# Mutating a minibinder against Ap4A hydrolase

The target was diadenosine tetraphosphate (Ap4A) hydrolase from Actinomycetes.

Target sequence: MTIFTKIIAGEIPGRFAWADDSVVAFADVEPHNHGHMLVVPREPYDKFTDIPDELAAHLFLVAKRIGNAQIAAFEENRAMLVIAGLGVPHTHLHVFPSEDEKLISFQSAQKNVDGAELDANTEKIRAALIAQGWGEFVPADMHSLS

Starting binder sequence: QNPKYRGSFYKSKEGRQLLTYLQLAFFNPTEETIEKLREGIEKAREAGDEEAAEEAEKLLKEIEEMLKELQQ

In silico complex, binder last:
């Protein structure tokens, strides 16, 4: 049981961009850059190396799709993918738009970001995912999985 | 008895800010994160978003109960 299982279950609110049978994506509240998403398996595997091969491949695919949405939504040329996993013992892929390698550092995490900004940036990613053909995986309510 | 969060926090900017404060306080319950959550609850109530304030207060009580258990 982790904070991410609570967010996915709706016990703690989130800002969701993607949900399917095995993977969820939601906004990081201390983003390294605008639109930073956490791509997370519903099953709380601790280390990414513990994940069955098929789920690991699907996590990467969803992360790729989130990255494409970020590039479109924020007019960036790149998205970055980081897997660390020391803060929460539940695998999570950090995906954020950036052309600056300094933003990979967790010391670059932005503090005190306005919730309205997080809402707006998540909405841009949701809209981009829909435009790119992934609307069936974009939860109807940004703040709760149905 | 209501494990799912509804869109009640969507109604005001103060309610939407509570989403952030709740995640921070659950992730890292410190004096600072808990105080920000309390201030956010008061601001949501002052803004008339009573439903968001009430739901956030329930979750704050959960955090406080967790902290009591860790002290035992």

All structures and effects described here were predicted, and none rests on a binding measurement.

## The binder's N-terminal loop

Round 1 tested K4N, at a loop lysine that only grazed target A9 and G10. The variant scored level with the start and was set aside. The asparagine found no lasting partner, suggesting that the lysine had contributed little.

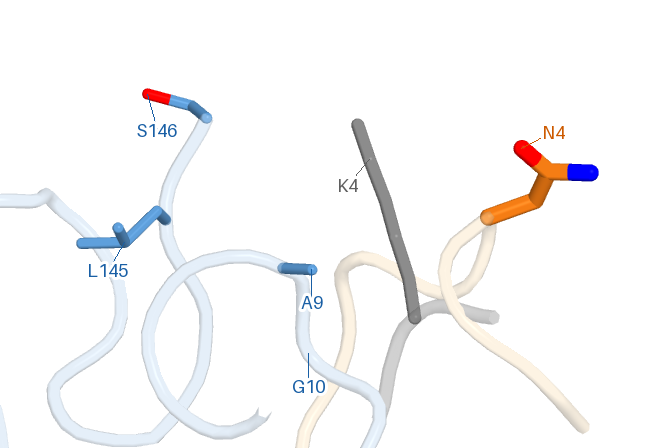
K4N near target A9, G10, L145 and S146, with the old side chain gray, the new one orange and target residues blue. Dashes in these pictures mark polar contacts in a single prediction; some don't hold up in repeat predictions, and the text doesn't count them.

In round 2, Y5W replaced a loop tyrosine that lay against target P13 and hydrogen-bonded through its backbone to target S144. It came out ahead in the prediction and became the working design. The tryptophan stayed on P13 and bonded to the backbone of target E11 instead, while binder K36 lost its hydrogen bond to target N112. The larger ring probably covered this target loop better.

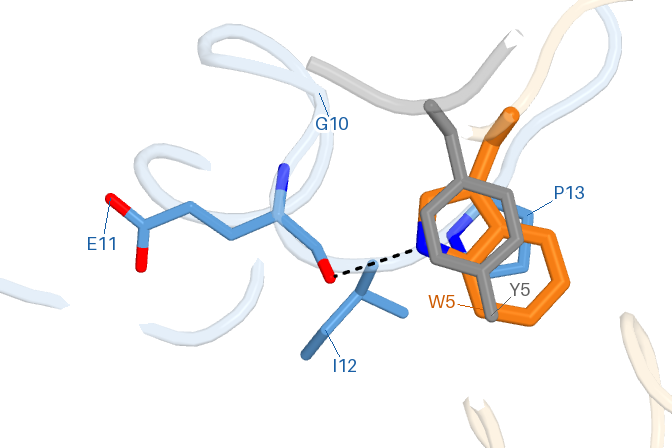
Y5W beside target G10, E11, I12 and P13.

Round 3 introduced Y10E/L59F. The loop tyrosine had rested on target H143, and the helix 3 leucine had brushed target E11. The pair scored far below the working design, with no reliable binding pose. Trading an aromatic contact for a charge may have hurt, but the mutations were not tested separately.

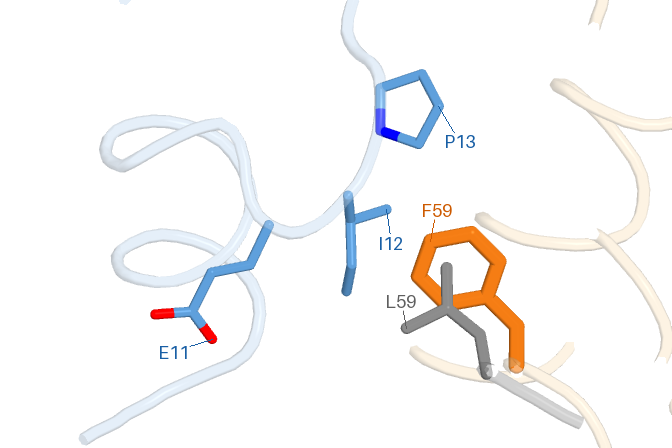
L59F near target E11, I12 and P13.

## Helix 1 and its surroundings

Round 4 made L22G, removing a helix 1 side chain that sat against target P13. This was predicted to be severely damaging, and the binder could no longer be placed with confidence. Glycine likely cost both a hydrophobic contact and some helix stability.

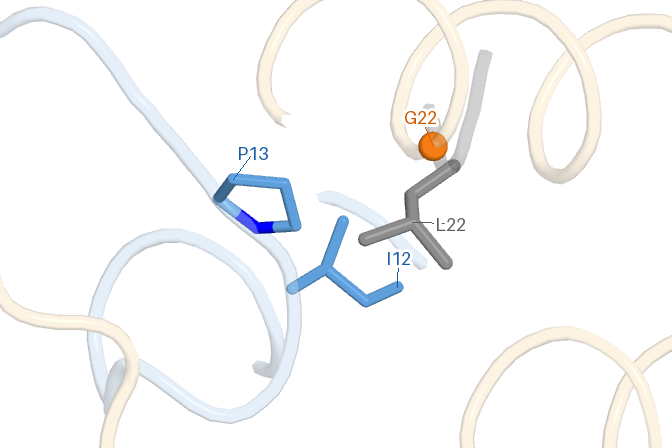
L22G opposite target I12 and P13.

Round 5 tested R16A in helix 1, where the arginine formed a salt bridge with target D119 and a backbone hydrogen bond to target R15. The variant outperformed the working design in silico and replaced it. Alanine kept the backbone bond and settled against target G115. Binder Y10 gained hydrogen bonds to target D119 and H143, although binder F26 lost contact with target K6. A small side chain apparently fitted better here and freed D119 for the tyrosine.

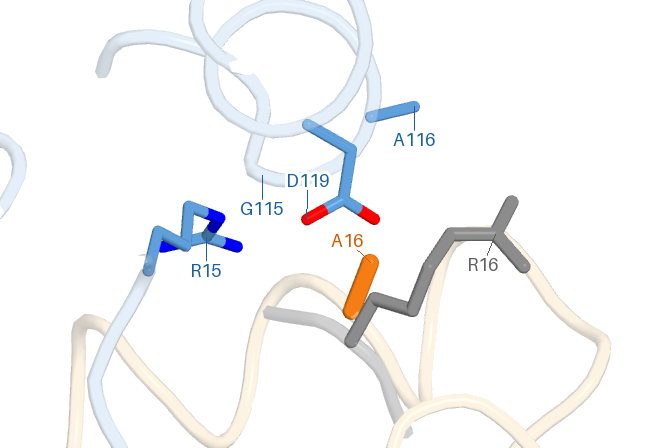
R16A among target R15, G115, A116 and D119.

Round 6 combined A16Y/F26W/K36L. The alanine had contacted target R15 and G115, the helix 1 phenylalanine had covered target I3 and I12, and the helix 2 lysine had just reached target N112. The variant came out far behind in the prediction and had no dependable pose. Either larger ring could have crowded the interface, though the cause was not isolated.

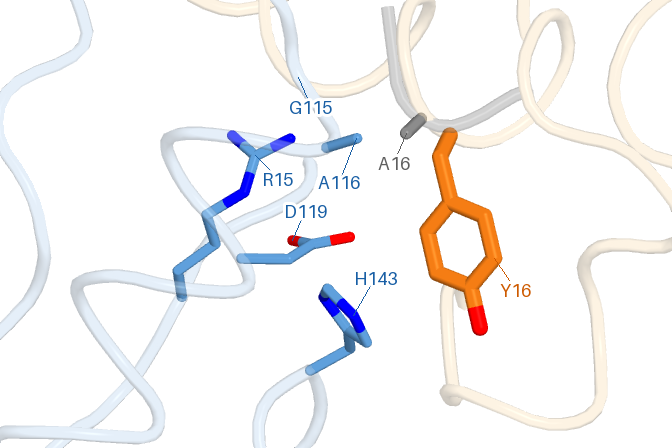
A16Y with target R15, G115, A116, D119 and H143.

In round 7, L19V shortened a helix 1 leucine lodged against target P13, R15 and H143. It was predicted to be tolerated, with no clear gain, and was not kept. Valine exchanged the H143 contact for target G14. Binder T20 gained a hydrogen bond to target R15 and binder F26 regained target K6, while binder Q17 lost contacts with target V113 and D114. These shifts may have cancelled out.

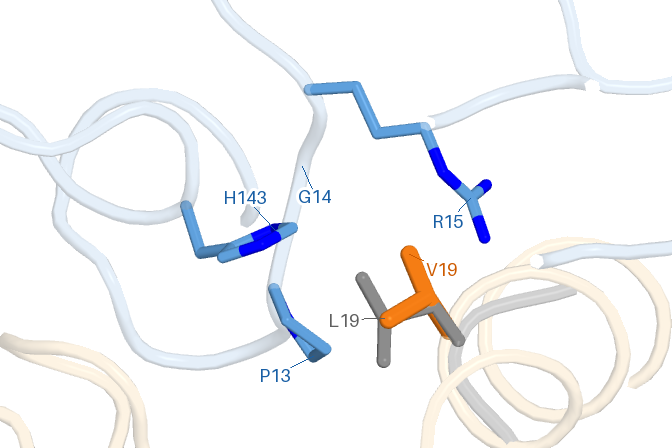
L19V beside target P13, G14, R15 and H143.

Round 8 tried A16I/F26K, changing the alanine next to target G115 and the ring on target I3 and I12. It underperformed badly in silico, yielding no trustworthy complex. Branched isoleucine may have been too bulky, and charged lysine is a poor partner for hydrocarbon side chains, so either could have been responsible.

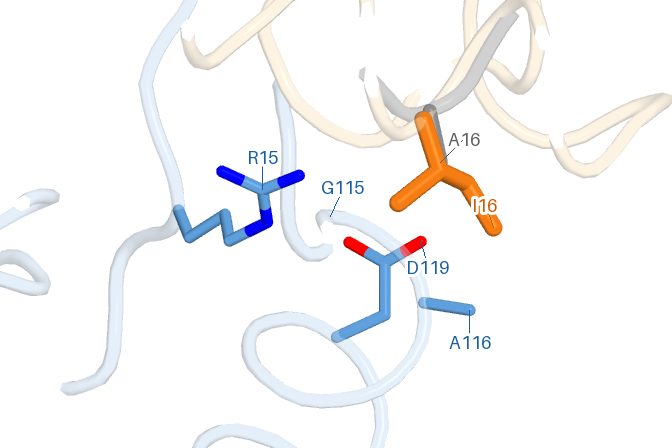
A16I, overlaid on the earlier design's pose, with target R15, G115, A116 and D119.

Round 9 made R6Y/L19Y/L24K. Binder R6 had skimmed target D141, H143 and S144, binder L19 had contacted target P13, R15 and H143, and binder L24 had leaned on target V29 and E30. The set scored far below the working design, and its placement was uncertain. Added bulk at position 19 and lost hydrophobic packing at 24 were both plausible causes.

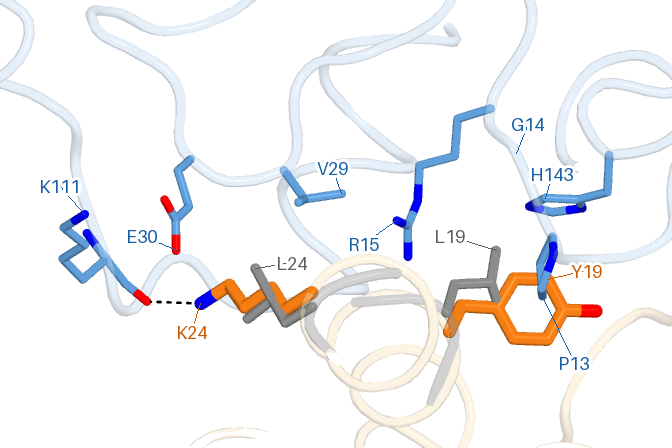
L19Y/L24K with target P13, G14, R15, V29, E30, K111 and H143.

## The loop at the edge of the interface

Round 10 tested K4S, at the lysine that now lightly touched target G10. The prediction was essentially unchanged, and the working design stayed. Serine made no persistent contact, though binder F26 regained target K6. As with asparagine, the side chain here seemed to matter little.

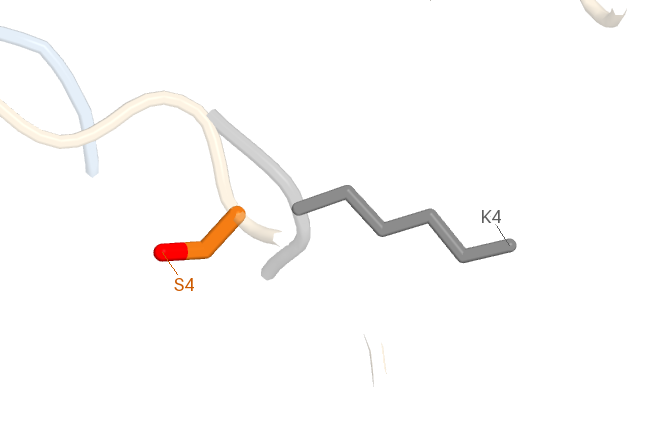
K4S, with no target residue close enough to be drawn.

Round 11 introduced R6M/G7N/L59H. The arginine had marginal contacts with target D141, H143 and S144, the glycine's backbone had bonded to D141, and the leucine had brushed target E11. The combination was predicted to be strongly damaging. Yet each new residue found a partner: methionine lay on target D141, asparagine hydrogen-bonded to target H143, and histidine bonded to the backbone of target E11. The glycine's bond disappeared, however, and binder L22 shifted from target P13 to I12. Those losses may have outweighed the added contacts.

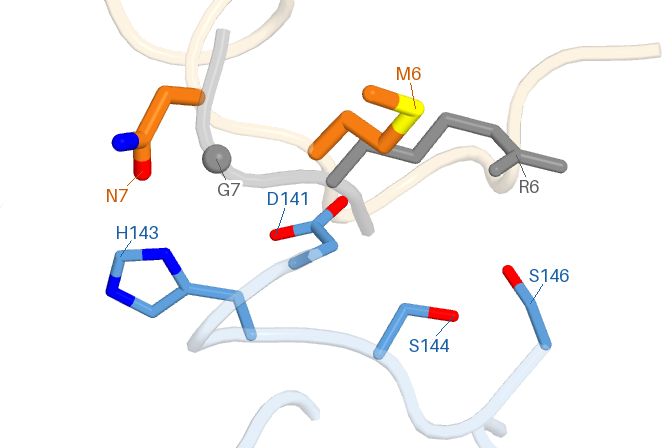
R6M/G7N near target D141, H143, S144 and S146.

## Helix 1 around target R15

In round 12, A16Q lengthened the alanine that contacted target R15 and G115. It came out behind in the prediction. Glutamine preserved the backbone bond to R15 but not the packing against G115. Binder Y10 also lost its bond to target D119, and binder Q17 its contact with target D114. Together with the arginine result, this suggested that longer side chains here disturbed their neighbours.

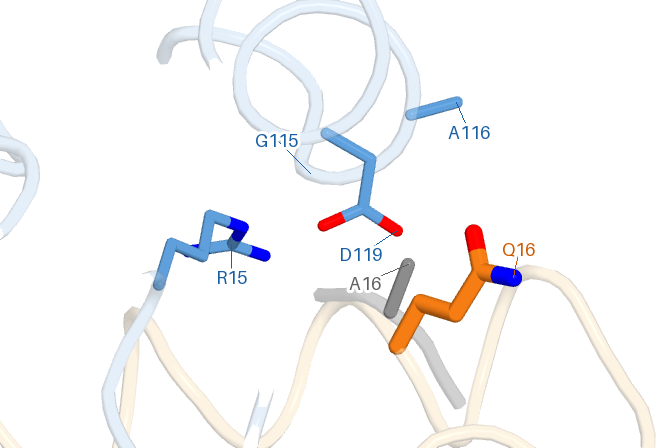
A16Q among target R15, G115, A116 and D119.

Round 13 tested L19Y alone, at the leucine between target P13, R15 and H143. It underperformed by a wide margin in silico, and no credible pose emerged. The site was probably too tight for a phenol ring, which could by itself have accounted for round 9.

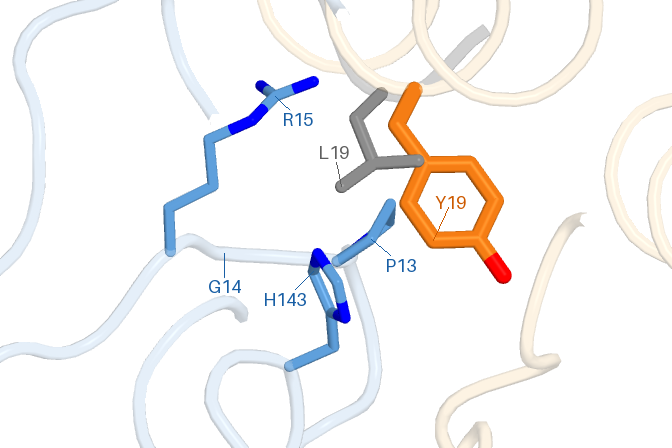
L19Y beside target P13, G14, R15 and H143.

Round 14 combined P3A/L19V/I34L. The loop proline had grazed target S144, the leucine had met target P13, R15 and H143, and the helix 2 isoleucine had no regular target partner. This variant scored above the working design, and all three mutations were carried forward. Valine reproduced the contact changes of round 7, the alanine brushed target G10, and binder L34 stayed off the target. Binder W5 gained a backbone-to-backbone hydrogen bond with G10. Since L19V alone had been neutral, the gain likely required at least one companion, perhaps through a loop freed of its proline.

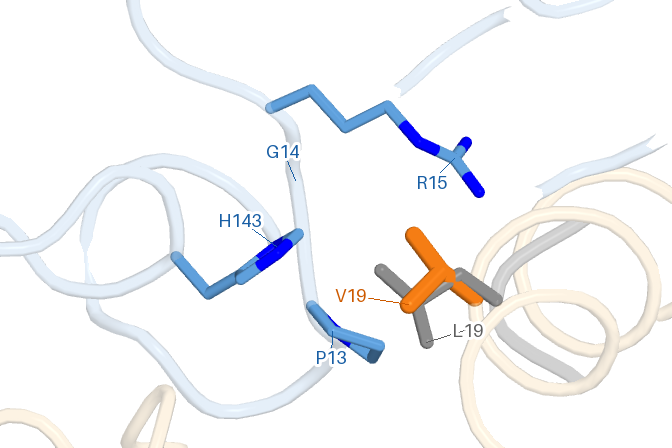
L19V with target P13, G14, R15 and H143.

## The C-terminal end of helix 1

Round 15 made F27A/L37V/M66E. The phenylalanine had rested against target G87 and V88, whereas the helix 2 leucine and helix 3 methionine had no consistent target contact. The variant came out far behind in the prediction. Alanine scarcely reached target I3, valine remained uninvolved, and glutamate grazed target K6. Binder E62 now sat near the like-charged target E11, and binder G7 and Y10 lost their hydrogen bonds to the target. Altered packing between the binder's helices may have shifted the interface.

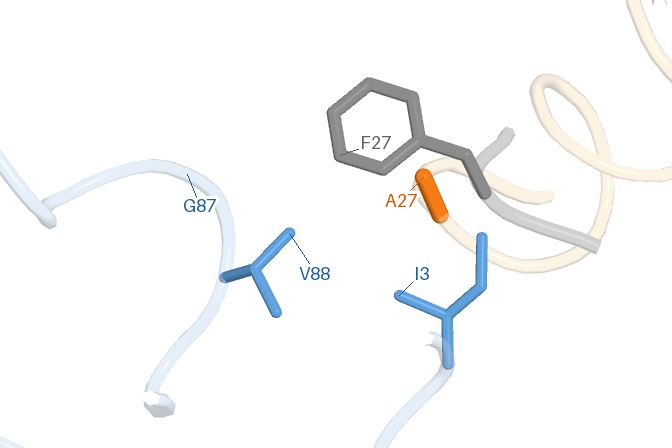
F27A near target I3, G87 and V88.

Round 16 tried S12T/F27A, changing a loop serine without stable target contacts and again removing the ring from target G87 and V88. The pair was predicted to be advantageous and was kept. Threonine made no lasting contact, and alanine only brushed target I3. Binder W5 gained packing against target H143 and lost its backbone bond to target G10. These contacts did not readily explain the gain, but the ring appeared dispensable, pointing to L37V or M66E in round 15.

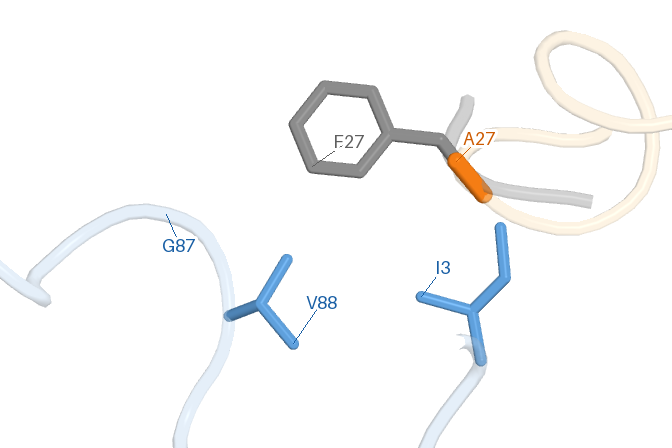
F27A with target I3, G87 and V88.

## The whole interface

The best design came from round 16 and carried P3A/Y5W/S12T/R16A/L19V/F27A/I34L. It scored far above the start in the prediction.

Final binder sequence: QNAKWRGSFYKTKEGAQLVTYLQLAFANPTEETLEKLREGIEKAREAGDEEAAEEAEKLLKEIEEMLKELQQ

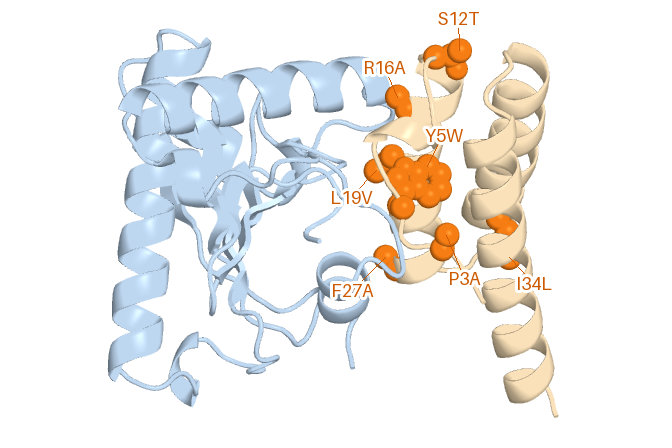
The final complex, with the target pale blue, the binder pale orange and side chains that differ from the start as orange spheres.

The predictions favored a binder that laid helix 1 across the target's I12 to R15 loop. Alanine did best at binder position 16, and valine or leucine suited 19. Leucine at 22 covered target P13, as did tryptophan at loop position 5.

Other binder residues carried contacts but were never varied alone. Hydrophobic L24 and F26 met target V29 and the target's I3 and I12, respectively. Binder Q17, T20 and Q23 supplied polar groups for hydrogen bonds, while binder G7 and Y10 tied the loop to target D141, D119 and H143. Binder position 4 was permissive, and 27 did not need a ring.

The predictions disfavored long side chains at binder position 16, tyrosine at 19 and glycine at 22. Less certainly, because they came in combinations, they also argued against charges at binder positions 10, 24 and 26, and against changes that broke the hydrogen bonds of binder G7 and Y10.